# Fitting a nanobody to the helices of a Bacillus transglycosylase

A helical surface poses an awkward chemical problem. Its backbone hydrogen bonds are mostly satisfied internally, leaving a binder to work with a mixture of oily side chains that favor burial and polar ones that are costly to strip of water. The site on this Bacillus transglycosylase presented just such a mixture.

The target sequence, possibly a single domain of the protein: MRKRTIVTCDKCSGSFVFKPLKRKLSDGIEMHYIKCRHCYKETVSYYIDGNIRQQIKANEVKRKGLQKRMVNAESKEEIESYVEQINKLSEDVGVQMDQLKVRIEKRGED

The starting nanobody, a VHH of 121 residues: EVQLVESGGGLVQPGRSLTLSCAASGFTLSDALGTWYRQAPGKQRELVAFIIEERIMYADSVKGRFTISRDNAKNSIYLQMNSLRPEDTALYYCAALNLEFNPAEGKPQYWGQGTQVTVSS

Residues are numbered sequentially along each chain, not by an antibody scheme. Each design added a mutation to the best sequence so far, called the template, and was compared with it. All structures and binding changes were computed, and none was confirmed by measurement.

## Design 1: p.Leu99Phe

Predicted affinity rose with p.Leu99Phe, in the nanobody's CDR3 loop. Leucine had rested against the target's Gln67 and made a backbone hydrogen bond to Arg63. Phenylalanine kept both interactions and also reached the target's Met70 and Ile86, suggesting that its larger ring covered this hydrophobic patch more fully.

Elsewhere, the binder's Leu97 gained contact with target Met70, and its Pro108 with target Ile86. Binder Glu53 traded a hydrogen bond to target Gln67 for packing against Val71. This design became the template.

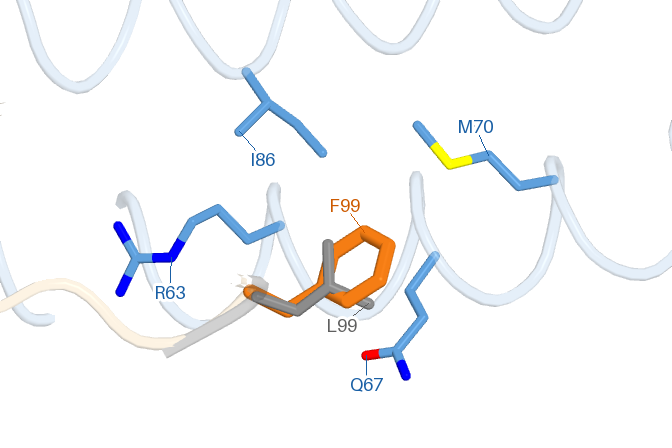
The p.Leu99Phe mutation, with the old side chain in gray, the new one in orange, and target Arg63, Gln67, Met70 and Ile86 in blue. The close-ups each come from a single predicted structure, whose polar contacts are dashed; the text follows the consensus of the predictions, so the two can differ.

## Design 2: p.Arg55Lys

In CDR2, p.Arg55Lys left predicted binding about the same. Like arginine, lysine lay against the target's Val71 and hydrogen-bonded to the backbone of Ala73. Either long side chain could apparently deliver a donor to that loop. The template kept arginine.

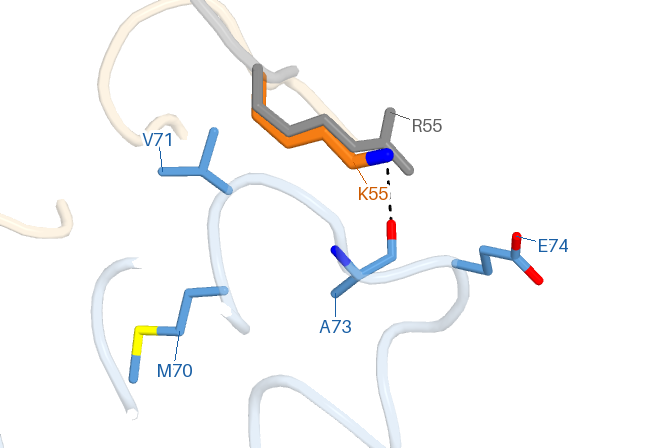
The p.Arg55Lys mutation beside target Met70, Val71, Ala73 and Glu74.

## Design 3: p.Phe99Tyr

Adding a hydroxyl in CDR3 with p.Phe99Tyr caused a large predicted loss. Phenylalanine had nestled against the target's Gln67, Met70 and Ile86, but the tyrosine variant could not be placed reliably. The hydroxyl may have lacked room or a polar partner, though there were no trustworthy contacts to check this against. Phe99 stayed.

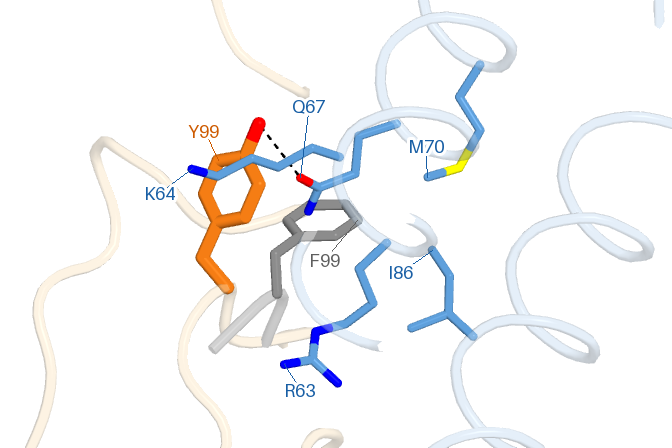
Target Arg63, Lys64, Gln67, Met70 and Ile86 around p.Phe99Tyr.

## Design 4: p.Asn98Arg

The neighboring CDR3 mutation, p.Asn98Arg, was predicted to boost binding. Asparagine had made no consistent contact with the target, and arginine only grazed the target's Ile86, so the contacts did not explain the gain. An effect on loop shape or electrostatics was possible. Arg98 joined Phe99 in the template.

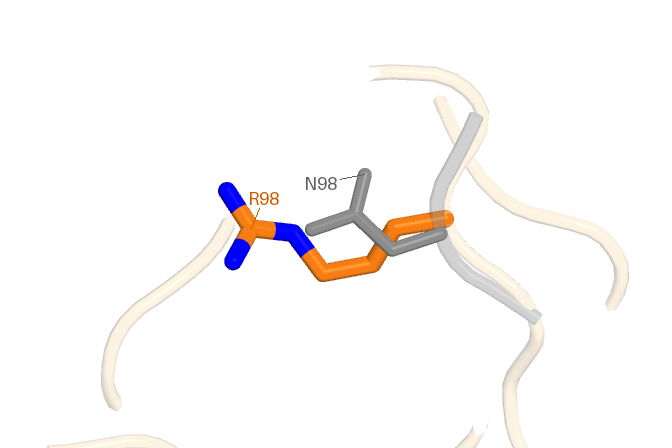
The p.Asn98Arg mutation, with no target residue close enough to draw.

## Design 5: p.Arg55Lys

On the updated template, p.Arg55Lys produced no appreciable change in predicted affinity. Packing against target Val71 and the hydrogen bond to the Ala73 backbone both survived, as might be expected when one flexible, positive side chain replaces another. Lysine was not carried forward.

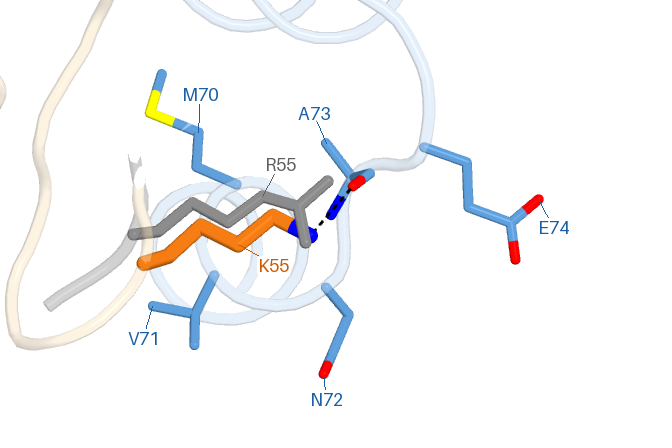
A view of p.Arg55Lys with target Met70 through Glu74.

## Design 6: p.Phe99Ala

The modelled interface deteriorated sharply with p.Phe99Ala in CDR3. The ring that had touched the target's Gln67, Met70 and Ile86 was gone, and no dependable binding arrangement emerged. A methyl group was probably too short to span that patch. The template retained phenylalanine, which had now outperformed both smaller side chains and a more polar ring.

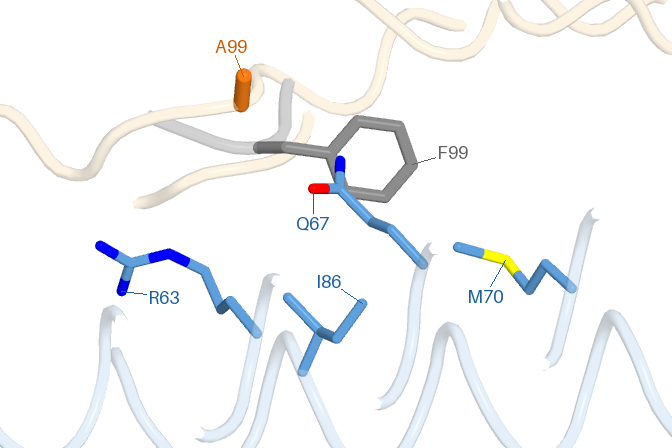
The p.Phe99Ala mutation among target Arg63, Gln67, Met70 and Ile86.

## Design 7: p.Met57Leu

The CDR2 mutation p.Met57Leu was expected neither to help nor to hurt. Methionine lay along the target's Glu74 and Ser75, and leucine touched these as well as Lys76. That polar stretch seemed to offer little reason to prefer one oily side chain over the other, and Met57 remained.

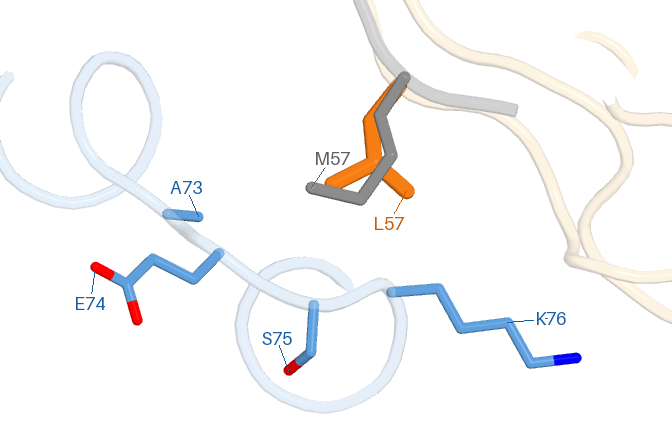
Target Ala73, Glu74, Ser75 and Lys76 alongside p.Met57Leu.

## Design 8: p.Leu97Phe

Predicted affinity fell steeply with p.Leu97Phe, near the start of CDR3. Leucine had sat against the target's Val83 and Ile86. Phenylalanine kept these contacts and added Asn87, but the binder's Phe101 lost touch with target Ser90. The bulkier ring may have changed how the loop settled on the helix. The mutation was dropped.

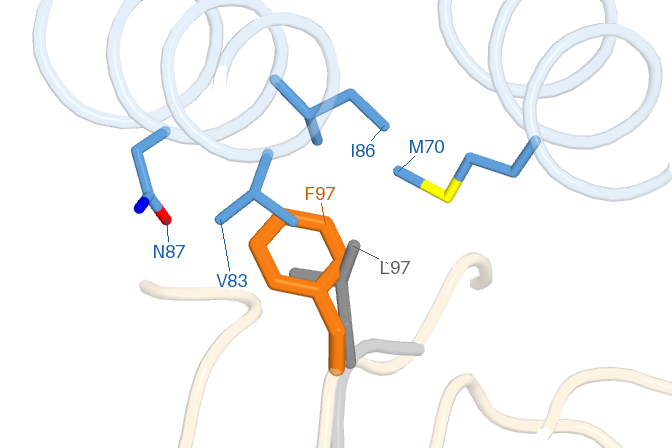
The p.Leu97Phe mutation with target Met70, Val83, Ile86 and Asn87.

## Design 9: p.Pro108Asn

Toward the other end of CDR3, p.Pro108Asn gave a predicted gain. Proline had contacted the target's Ile86, Asn87 and Ser90, whereas asparagine touched only Ile86, so added packing at this position could not account for the result. Proline restricts backbone geometry, and replacing it may have let the loop relax. Asn108 entered the template alongside Arg98 and Phe99.

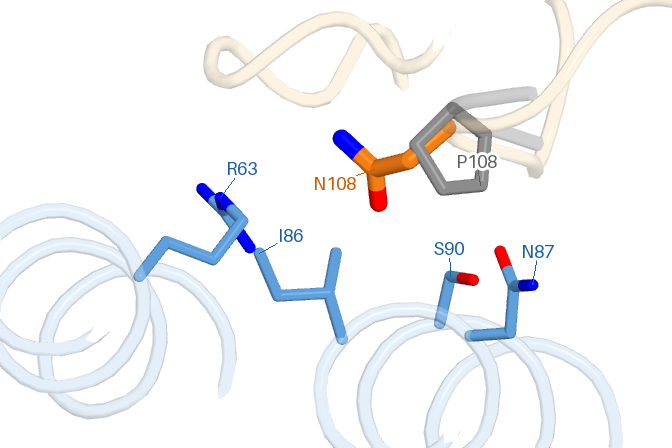
Target Arg63, Ile86, Asn87 and Ser90 around p.Pro108Asn.

## Design 10: p.Leu97Phe

With Asn108 in place, p.Leu97Phe was predicted to diminish binding. Leucine in this template reached the target's Met70, Val83 and Ile86, but phenylalanine gave up Met70. The binder's Leu33, Leu47 and Arg55 also lost their packing against target Met70, Glu80 and Val71, respectively. As in design 8, the ring seemed to unsettle contacts beyond its own position. Leu97 was kept.

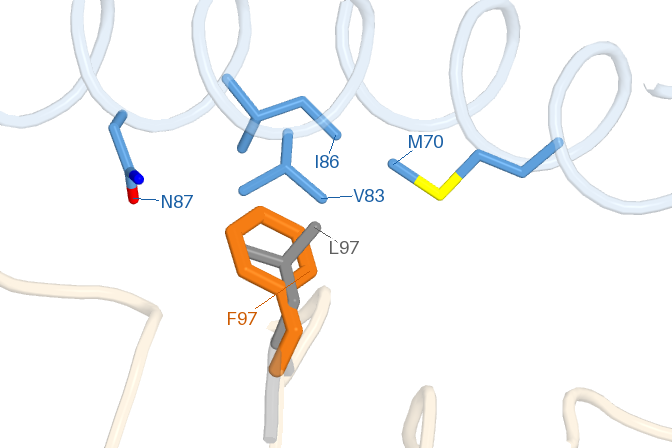
A view of p.Leu97Phe beside target Met70, Val83, Ile86 and Asn87.

## Design 11: p.Arg55Lys

Predicted affinity held steady when p.Arg55Lys was applied to this template. Lysine preserved the contact with target Val71 and the hydrogen bond to the Ala73 backbone, and it now packed against Ala73 too. The extra contact brought no clear benefit, so arginine stayed.

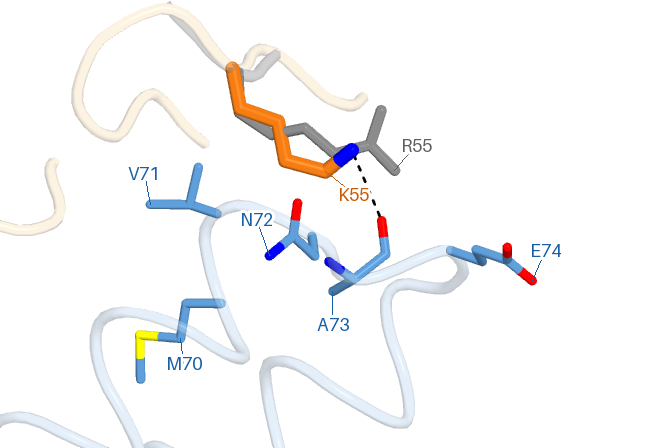
Target Met70 through Glu74 next to p.Arg55Lys.

## Design 12: p.Met57His

Also in CDR2, p.Met57His made little difference to modelled binding. Methionine had spanned the target's Glu74, Ser75 and Lys76, while histidine met only Ser75. Together with the leucine variant, this suggested that the exact packing here mattered little. The template was unchanged.

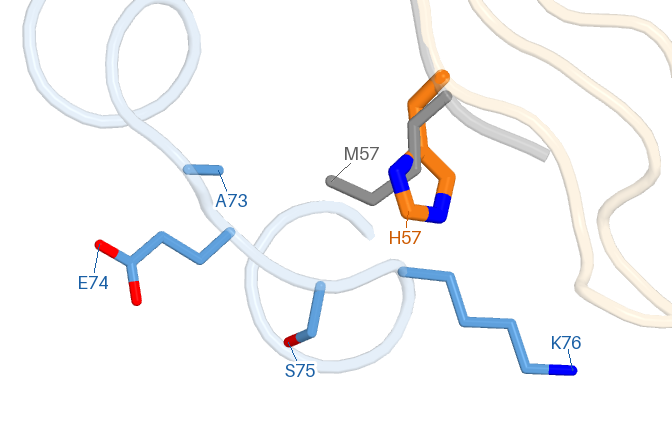
The p.Met57His mutation near target Ala73, Glu74, Ser75 and Lys76.

## Design 13: p.Asn108Trp

In CDR3, p.Asn108Trp was expected to hurt binding badly. Where asparagine had touched only target Ile86, tryptophan contacted Arg63, Ile86 and Ser90 and hydrogen-bonded to the Ile86 backbone. The binder's Phe99 also gained packing against target Arg63.

These added contacts did not explain the loss. Accommodating such a large ring may have strained the loop or shielded polar groups from water. Asn108 remained.

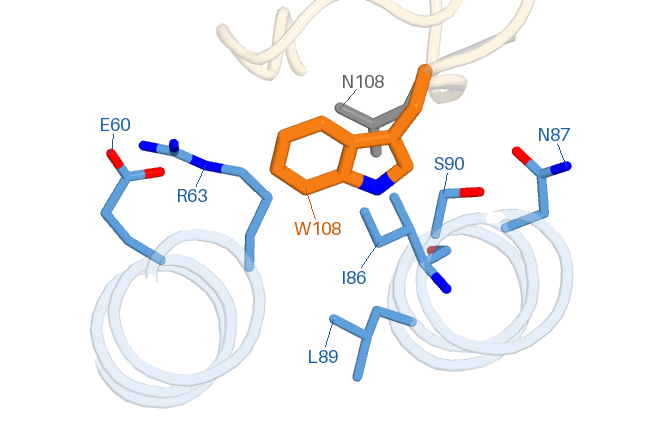
The p.Asn108Trp mutation amid target Glu60, Arg63, Ile86, Asn87, Leu89 and Ser90.

## Design 14: p.Phe101Tyr

The prediction for p.Phe101Tyr, in the middle of CDR3, was essentially neutral. Both rings lay against the target's Ile56, Ser90 and Val93. Unlike binder position 99, this position apparently accommodated a hydroxyl, perhaps by leaving it exposed to water. The template kept phenylalanine.

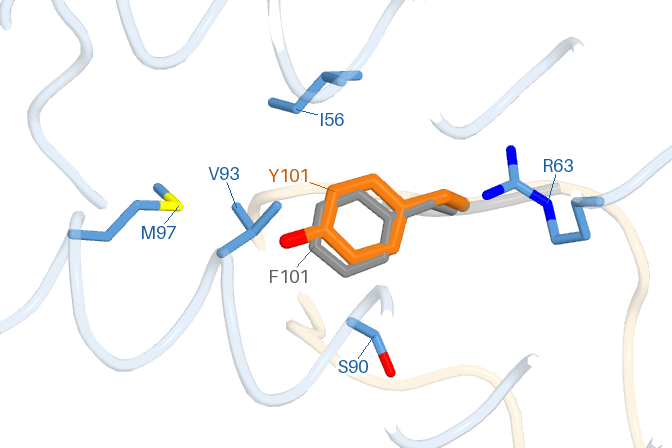
Target Ile56, Arg63, Ser90, Val93 and Met97 around p.Phe101Tyr.

## Design 15: p.Asp31Asn

Removing a negative charge from CDR1 with p.Asp31Asn left computed affinity much as it was. Both side chains merely brushed the target's Gln67, consistent with a peripheral position where that charge counted for little. Asp31 was retained.

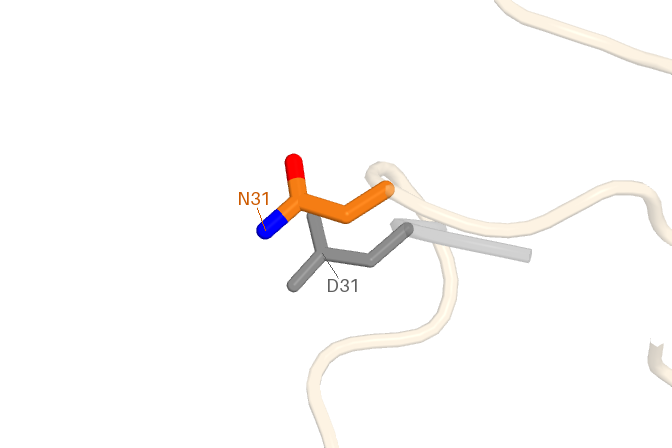
The p.Asp31Asn mutation, with no target residue near enough to be shown.

## Design 16: p.Phe101Glu

Introducing a negative charge into CDR3 with p.Phe101Glu lowered predicted affinity. Glutamate kept contact with the target's Ile56 and lay against Arg63, forming a salt bridge with it, but lost Ser90 and Val93. The charge pair probably could not repay the loss of ring packing and the cost of partly dehydrating a carboxylate. The mutation was set aside.

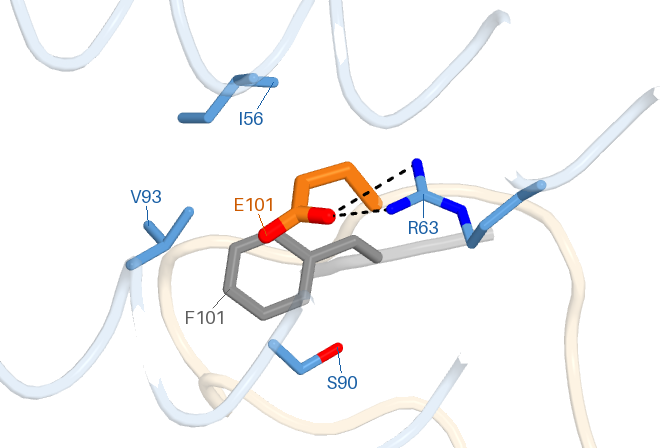
A view of p.Phe101Glu with target Ile56, Arg63, Ser90 and Val93.

## Design 17: p.Phe101Gly

At the same position, p.Phe101Gly brought a predicted loss. With no side chain, glycine kept none of the ring's contacts with target Ile56, Ser90 and Val93. The binder's Pro103 switched from target Tyr46 to Ile56, hinting that the loop shifted toward the vacated space without making up for the ring. Phe101 stayed.

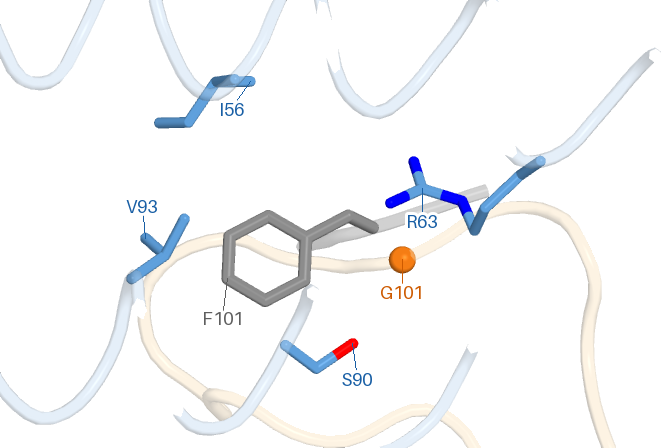
The p.Phe101Gly mutation beside target Ile56, Arg63, Ser90 and Val93.

## The final nanobody

The best overall was design 9, which combined p.Asn98Arg, p.Leu99Phe and p.Pro108Asn, all in CDR3. Its predicted binding was far better than that of the starting nanobody, and its interface was modelled with confidence.

Its sequence: EVQLVESGGGLVQPGRSLTLSCAASGFTLSDALGTWYRQAPGKQRELVAFIIEERIMYADSVKGRFTISRDNAKNSIYLQMNSLRPEDTALYYCAALRFEFNPAEGKNQYWGQGTQVTVSS

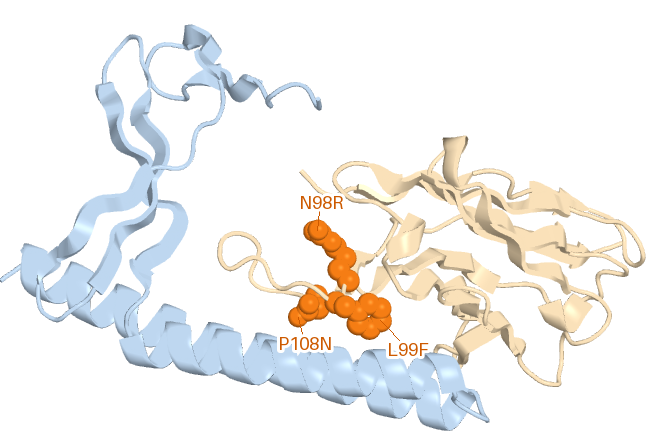
The whole final complex, with the target in pale blue, the binder in pale orange, and side chains that differ from the start as orange spheres.

## What this target wants from a binder

The predictions favor closely fitted hydrophobic side chains in CDR3. That means leucine at binder position 97 against target Met70, Val83 and Ile86, and phenylalanine at 99 against target Gln67, Met70 and Ile86, with a backbone hydrogen bond to Arg63. At 101, either phenylalanine or tyrosine can cover target Ile56, Ser90 and Val93. Arginine at binder position 98 and asparagine at 108 are also favored, possibly for indirect reasons.

CDR2 appears more forgiving where it was varied. Arginine or lysine at 55 supplies a hydrogen bond to the target's Ala73 backbone, and position 57 accepts methionine, leucine or histidine. Other contacts went untested, including binder Phe50 against target Ile79 and the hydrogen bond from binder Gln109 to target Asn87.

The predictions argue against phenylalanine at binder position 97, tyrosine or alanine at 99, glutamate or glycine at 101, and tryptophan at 108. Overall, they favor covering the target's hydrophobic patches with side chains of fitting size, and they give no reliable reward for extra contacts alone.